Minibinder designs against carbon monoxide dehydrogenase from Ktedonobacterales

Target sequence: MEIKGSQKFKAPQLQVFQALLNPAILKESVPGCSSAEYAEVPWATGRHIKLVISLNIPGFPSGAYTVFVKPEEVVEPTHLVLASTPSSALGSINARCAVDLSHDGEQTIINYVTDAQLEGKLASTPEFIIKGAVKSVLDHFFKNLEKHI

Starting binder sequence: QSLEEAEKVMDEMEKEIKKLVKKVKKAKEEGDEDAEEALKKVIRAYFLYFIFILFYDQVVKNPKRFLSFFLSALQ

Predicted complex (target, then binder):
């Protein structure tokens, strides 16, 4: 399934582009993120961005969830893809977010297209749930990102 | 052993989610004031379901304990 959106920033295009690949800024922009750093992984070549997401759930021990995001198709300062395949023995998601940047003379414009393929039991999830969740997370992310560029 | 137990827990969570989705549809059709609260429960249920499935290997030590938490979070 496909989730599209757009965001605008008064910051210069190059600055916005570089922020998307900066772990220090990503840590402050991703909801619940307690750590962000570049890391190598044993199952793929190239650097990944390792994000640690911490949840404090009342009545349940705190959990830390690691997500790896790989930048792909990087064309500074106009285009990149952020790819992630979170998985376990129970199921997986294959997500790719293509990000295109431009400038209209006043603002930098991000247009994004996220393609998500859900495996197994997750595939029966209603589309409005997925679209709503992804849109909410991305809107929150870009709003936080604006504060740090 | 624990994987087999985890699959059973996953199936039980799916059954509960389906019940919640039916309640949201019925509440919306009847104009029930509780429709918004029912939707919030569905979203919460799917959030926990995704955490369980995608991050099972990282954080879930006890599938039955997670199921109990899941059920209480939907109250």
């Amino acid at each position: 399934m496909e989730i599209k959106g757009s965001q605008k920033f008064k910051a210069p295009q190059l600055q916005v582009f570089q922020a998307l690949l900066n772990p220090a800024i990503l840590k402050e922009s991703v909801p619940g993120c307690s750590s962000a750093e570049y890391a190598e992984v044993p199952w793929a070549t190239g650097r990944h961005i390792k994000l640690v997401i911490s949840l404090n759930i009342p009545g349940f021990p705190s959990g830390a969830y690691t997500v790896f995001v790989k930048p792909e198709e990087v064309v500074e300062p106009t285009h990149l893809v952020l790819a992630s395949t979170p998985s376990s023995a129970l199921g997986s998601i294959n997500a790719r977010c293509a990000v295109d940047l431009s400038h209209d003379g006043e603002q930098t414009i991000i247009n994004y297209v996220t393609d998500a393929q859900l495996e197994g039991k997750l595939a029966s999830t209603p589309e409005f749930i997925i679209k709503g969740a992804v849109k909410s997370v991305l809107d929150h992310f870009f709003k936080n990102l604006e504060k740090h560029i | 052993q624990s994987l087999e137990e985890a699959e059973k827990v996953m199936d039980e969570m799916e059954k509960e989610i389906k019940k919640l989705v039916k309640k949201v549809k019925k509440a919306k059709e009847e104009g029930d004031e509780d429709a918004e609260e029912a939707l919030k429960k569905v979203i919460r249920a799917y959030f926990l379901y995704f955490i369980f499935i995608l991050f099972y290997d990282q954080v879930v030590k006890n599938p039955k304990r997670f199921l109990s938490f899941f059920l209480s979070a939907l109250q």

All structures here, and the effect of every sequence change, come from computational prediction rather than measurement.

Design 1. Leucine in place of Asp57, in the binder's second helix, has a strongly negative predicted effect. The aspartate rests against target Ser88 and hydrogen-bonds to the backbone of Ala89, whereas the variant cannot be placed on the target with confidence. Leucine's side chain cannot make that bond, which may help to hold the starting arrangement.

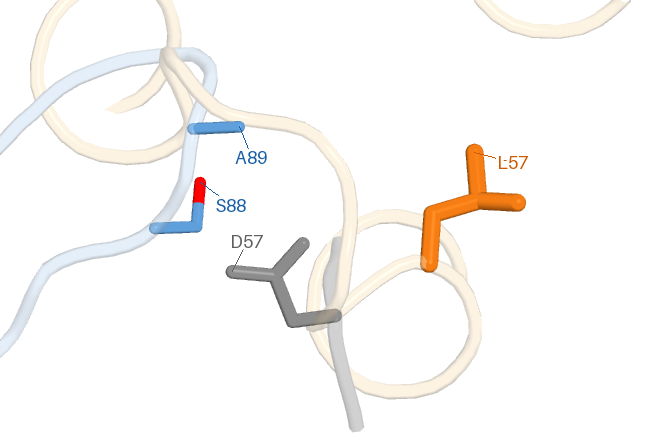
Leucine (orange) in place of Asp57 (gray), with the variant laid onto the earlier pose beside target Ser88 and Ala89 (blue). Dashes in these pictures mark polar contacts in a single prediction; the text goes by what most predictions agree on, which may be fewer bonds.

Design 2. With arginine in place of Phe50, also in the second helix, the predicted effect is strongly negative. The phenylalanine lies among target Ile93, Leu118, Leu122, Thr125 and Ile130, and the variant has no reliable pose. A charge is probably costly to bury in such hydrophobic surroundings.

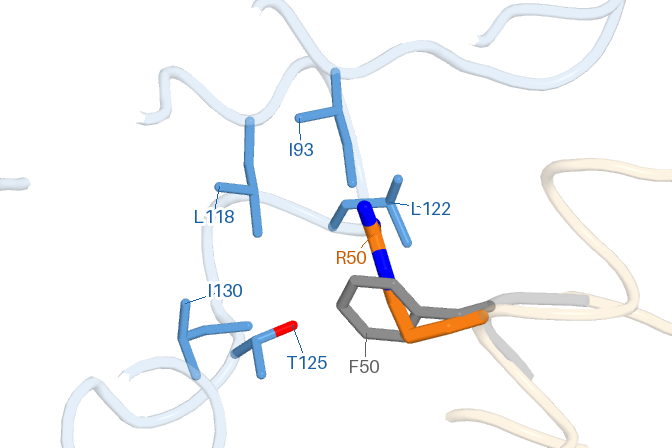
Arginine in place of Phe50, laid onto the earlier pose near target Ile93, Leu118, Leu122, Thr125 and Ile130.

Design 3. Glutamate in place of Leu39, in the second helix, has a positive predicted effect, and this becomes the best design so far. The leucine touches target Phe128, while the glutamate has no lasting partner and the binder settles differently. Binder Leu3 reaches target Ala89, binder Glu7 meets Lys121, and binder Glu14 trades its salt bridge with Lys121 for a hydrogen bond to Thr125. Binder Tyr46 leaves target Thr125 and Pro126. The benefit seems to come from this repositioning.

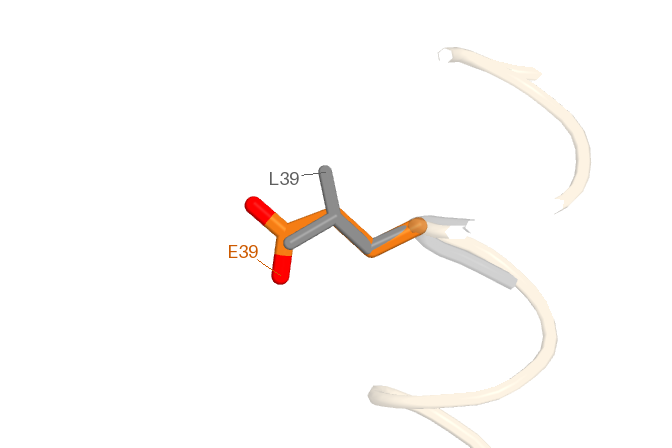
Glutamate in place of Leu39, with the old binder laid onto the new pose.

Design 4. The predicted effect of leucine in place of Phe50 is positive, and the replacement is carried forward with Glu39. In the shifted pose, the phenylalanine contacts target Ile93, Ala133, Val134 and Val137. Leucine keeps only Ala133, but binder Phe47 gains target Ser136. A smaller side chain that is still hydrophobic may let the helix sit more comfortably, even though it touches less.

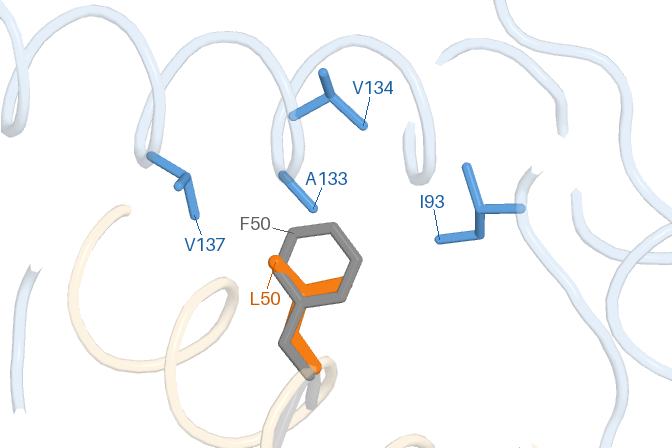
Leucine in place of Phe50, with target Ile93, Ala133, Val134 and Val137.

Design 5. Alanine in place of Val42, in the second helix, gives a negative predicted effect against the best design so far. The valine has no consistent target contact, and the alanine just grazes target Ile129. The binder moves, bringing its Val21 and Val24 against target Pro126 and Phe128, respectively. Binder Glu7 leaves target Lys121, and binder Glu14 returns from Thr125 to Lys121. Valine may support the pose indirectly, through packing within the binder.

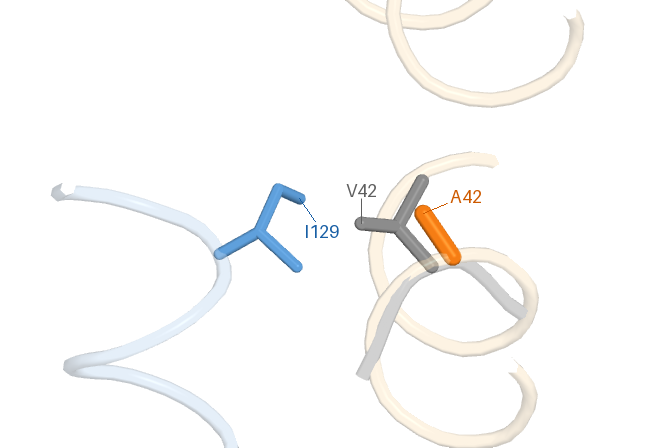
Alanine in place of Val42 near target Ile129, with the old binder laid onto the new pose.

Design 6. Tyrosine in place of Arg65, in the third helix, is predicted to be neutral and is not kept. Arginine lies against target Gly59 and Phe60 and hydrogen-bonds to the Gly59 backbone. Tyrosine retains only Phe60, so either the bond contributes little or the aromatic contact makes up for it.

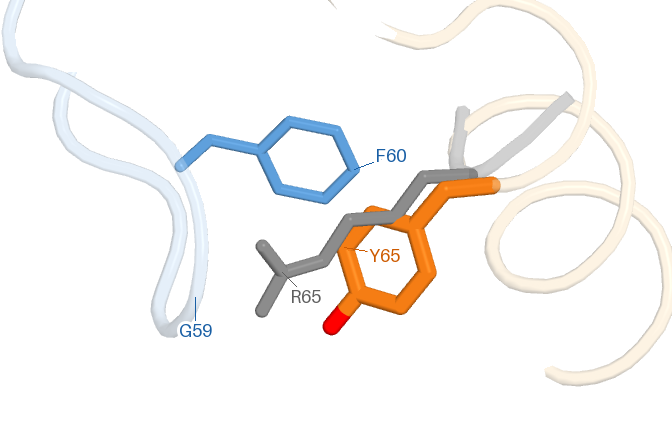
Tyrosine in place of Arg65, with target Gly59 and Phe60.

Design 7. For aspartate in place of Met10, in the first helix, the predicted effect is strongly negative. Methionine spans target Leu90 and Lys121. Aspartate forms a salt bridge with the lysine but loses Leu90, and the pose changes. Binder Tyr49 and Leu50 reach target Leu122, while binder Glu7 and Glu14 lose Lys121 and Thr125. The new charge pair is apparently a poor substitute for a long hydrophobic side chain.

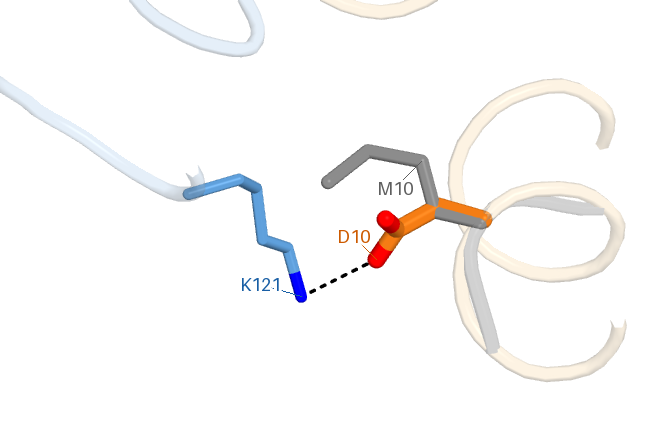
Aspartate in place of Met10 beside target Lys121, with the old binder laid onto the new pose.

Design 8. Tyrosine in place of Phe47, in the second helix, makes no clear predicted difference, so phenylalanine stays. Both rings lie against target Ser136, Val137 and His140. Tyrosine loses Pro31 and adds hydrogen bonds to His140 and the Ser136 backbone, while binder Val59 and Phe66 gain target Phe60 and Ile57. The new bonds may only repay the cost of taking the hydroxyl out of water.

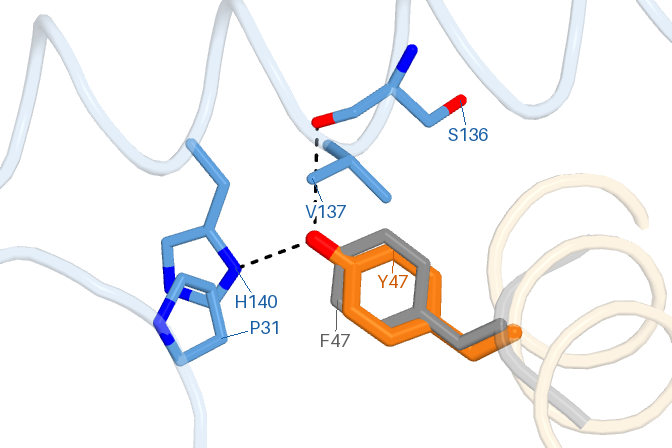
Tyrosine in place of Phe47, with target Pro31, Ser136, Val137 and His140.

Design 9. Lysine in place of Gln58, in the second helix, has a neutral predicted effect and is set aside. Either side chain rests on target Tyr65, which suggests that the contact depends more on the carbon chain than on its polar tip.

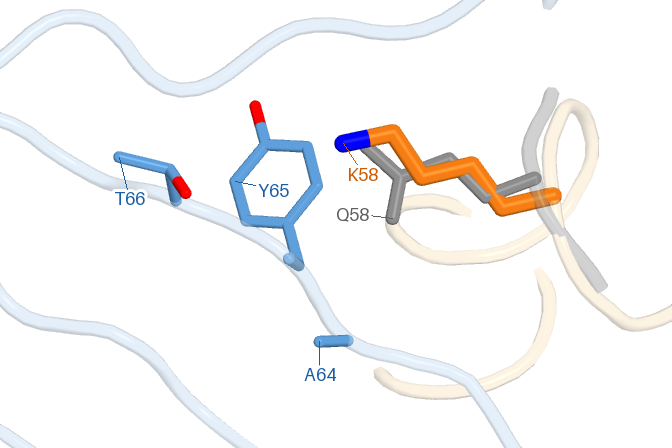
Lysine in place of Gln58, with target Ala64, Tyr65 and Thr66.

Design 10. Asparagine in place of Leu50 has a large negative predicted effect. Where leucine touches target Ala133, asparagine meets Leu122 and hydrogen-bonds to Thr125 in an altered pose. Binder Glu7 and Asp11 lose their interactions with target Lys121, and binder Glu14 its bond to Thr125. Since asparagine is close to leucine in size, polarity is the likely problem, in keeping with the arginine result.

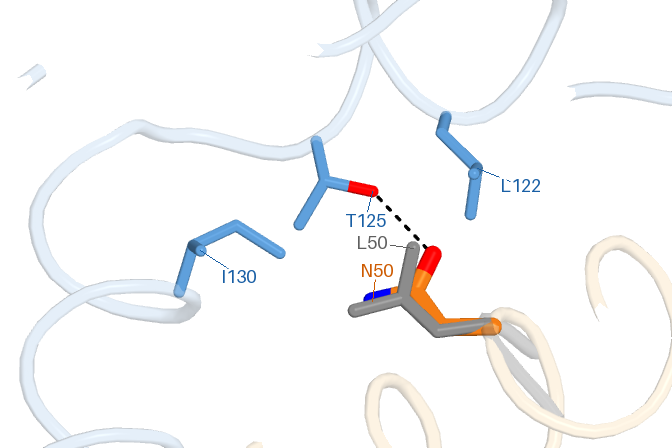
Asparagine in place of Leu50 near target Leu122, Thr125 and Ile130, with the old binder laid onto the new pose.

Design 11. With phenylalanine in place of Leu3, early in the first helix, the predicted effect is negative. Leucine brushes target Ala89 and Leu90, but the ring finds no stable contact. Further along, binder Met10 loses target Lys121 and binder Glu14 loses Thr125. The bulkier residue may disturb how this helix lies on the target.

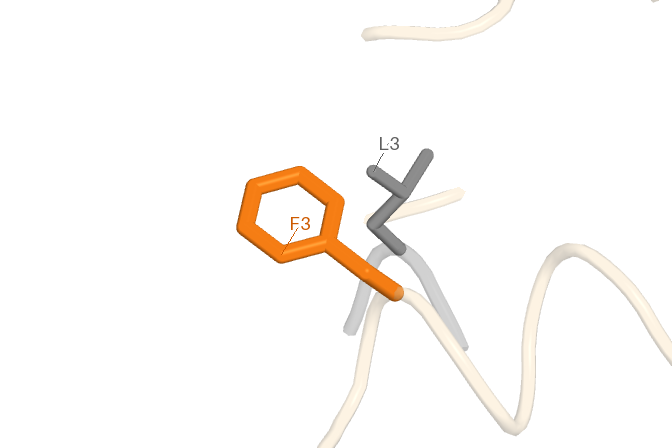
Phenylalanine in place of Leu3, with the old binder laid onto the new pose.

Design 12. Phenylalanine in place of Tyr49, in the second helix, has a positive predicted effect and joins Glu39 and Leu50 in the best design so far. Tyrosine hydrogen-bonds to target Thr125 and touches Ile129. Phenylalanine packs against both and against Leu122, which binder Met10 now reaches too. Removing the hydroxyl seems to let a hydrophobic cluster close up, outweighing the lost bond.

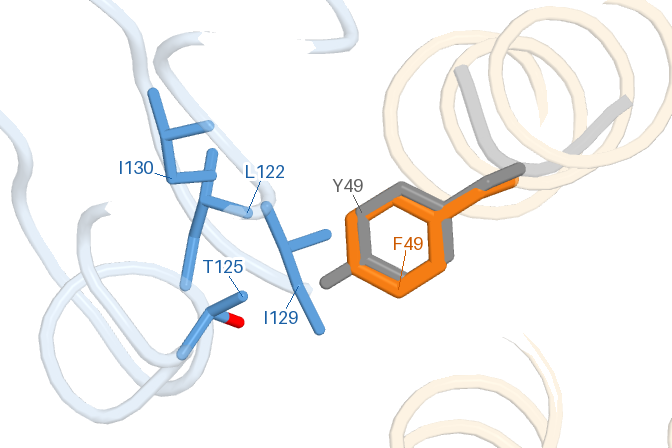
Phenylalanine in place of Tyr49, with target Leu122, Thr125, Ile129 and Ile130.

Design 13. The predicted effect of tryptophan in place of Tyr46, in the second helix, is strongly negative. Tyrosine covers target Ile129, Gly132 and Ala133, and tryptophan gives up Ile129. Binder Phe49 also loses target Leu122, and binder Leu3 loses Ala89. The larger ring may prop the helices apart where the small glycine and alanine allow a close approach.

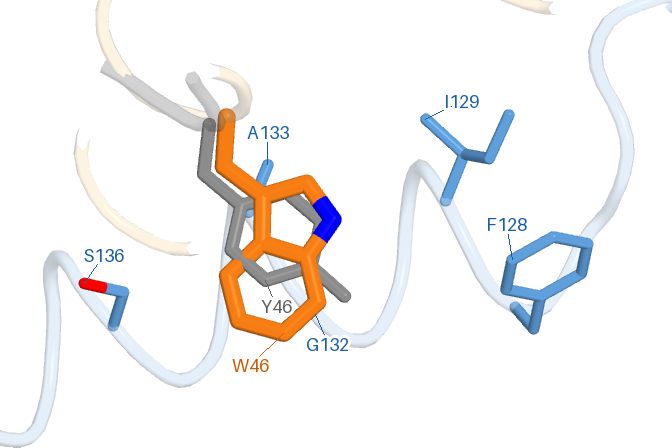
Tryptophan in place of Tyr46, with target Phe128, Ile129, Gly132, Ala133 and Ser136.

Design 14. Leucine in place of Phe55, in the second helix, leaves the prediction essentially unchanged and is not adopted. The phenylalanine lies on the target's strands, at Ile53, Leu55, Ala64 and Tyr65. Leucine retains target Leu55 and Tyr65, which appears to be enough hydrophobic cover.

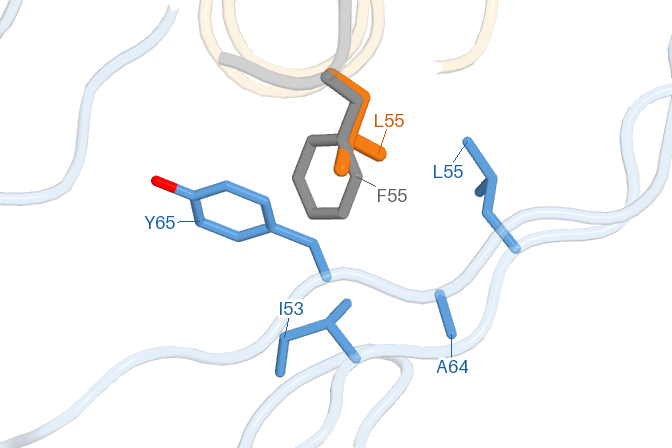
Leucine in place of binder Phe55, with target Ile53, Leu55, Ala64 and Tyr65.

Design 15. For tyrosine in place of Phe52, in the second helix, the predicted effect is neutral, and phenylalanine remains. Both rings contact target Leu90, and the added hydroxyl finds no partner on the target.

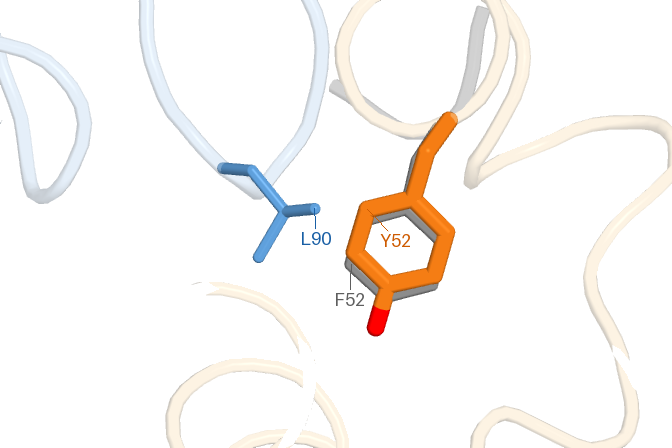
Tyrosine in place of Phe52, with target Leu90.

Design 16. Histidine in place of Glu14, in the first helix, has no appreciable predicted effect and is not carried forward. Both residues touch target Thr125 and Ile129, but histidine exchanges the Thr125 hydrogen bond for contact with Pro126. The salt bridge to target Lys121 passes from binder Asp11 to Glu7. Binder Gln58 gains a bond to the target's Ala64 backbone, while binder Phe49 loses Leu122. The changes seem to balance, so losing the Glu14 bond is unlikely by itself to explain the earlier negative results.

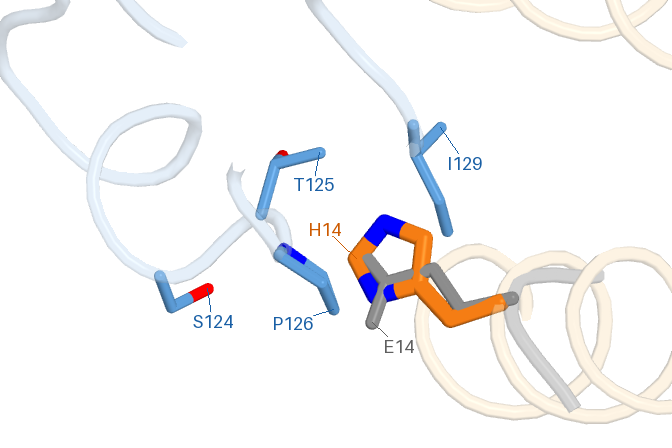
Histidine in place of Glu14, with target Ser124, Thr125, Pro126 and Ile129.

The best design overall is design 12, which carries Glu39, Phe49 and Leu50. Its interface is modelled with confidence, and it is predicted to be far better than the start.

Final binder sequence: QSLEEAEKVMDEMEKEIKKLVKKVKKAKEEGDEDAEEAEKKVIRAYFLFLIFILFYDQVVKNPKRFLSFFLSALQ

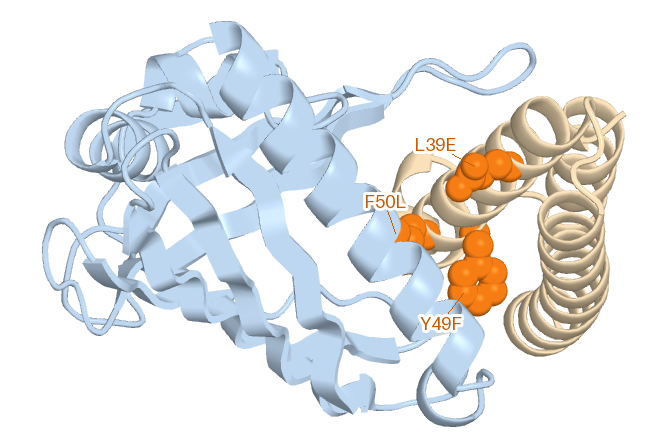
The final complex, with the target pale blue, the binder pale orange and the side chains that differ from the start as orange spheres.

The predictions favor a largely hydrophobic second helix fitted against the target's surface from Leu122 to His140. At binder position 50, facing Ala133, they prefer leucine to phenylalanine and go strongly against the polar and charged residues tried. Position 49 favors phenylalanine over tyrosine against target Leu122, Thr125 and Ile129. Position 46 suits tyrosine far better than tryptophan, while position 47 accepts phenylalanine or tyrosine.

Around target Leu90 and Lys121, the predictions favor a long hydrophobic residue at binder position 10 and leucine over phenylalanine at position 3. Acidic residues at 7 and 11 flank the lysine, and binder Ile53 covers target Leu90 and Leu122. The third helix meets the target loop from Ile57 to Phe60 through binder Arg65, Phe66 and Phe69. Positions 14, 52, 55, 58 and 65 each tolerate the alternative tried.

Residues without a steady target contact in the final model also deserve care. The predictions favor glutamate over leucine at 39, valine over alanine at 42, and aspartate over leucine at 57, although the last is tested only in the starting design. Above all, they argue against giving up well-fitted hydrophobic packing for an extra hydrogen bond or salt bridge.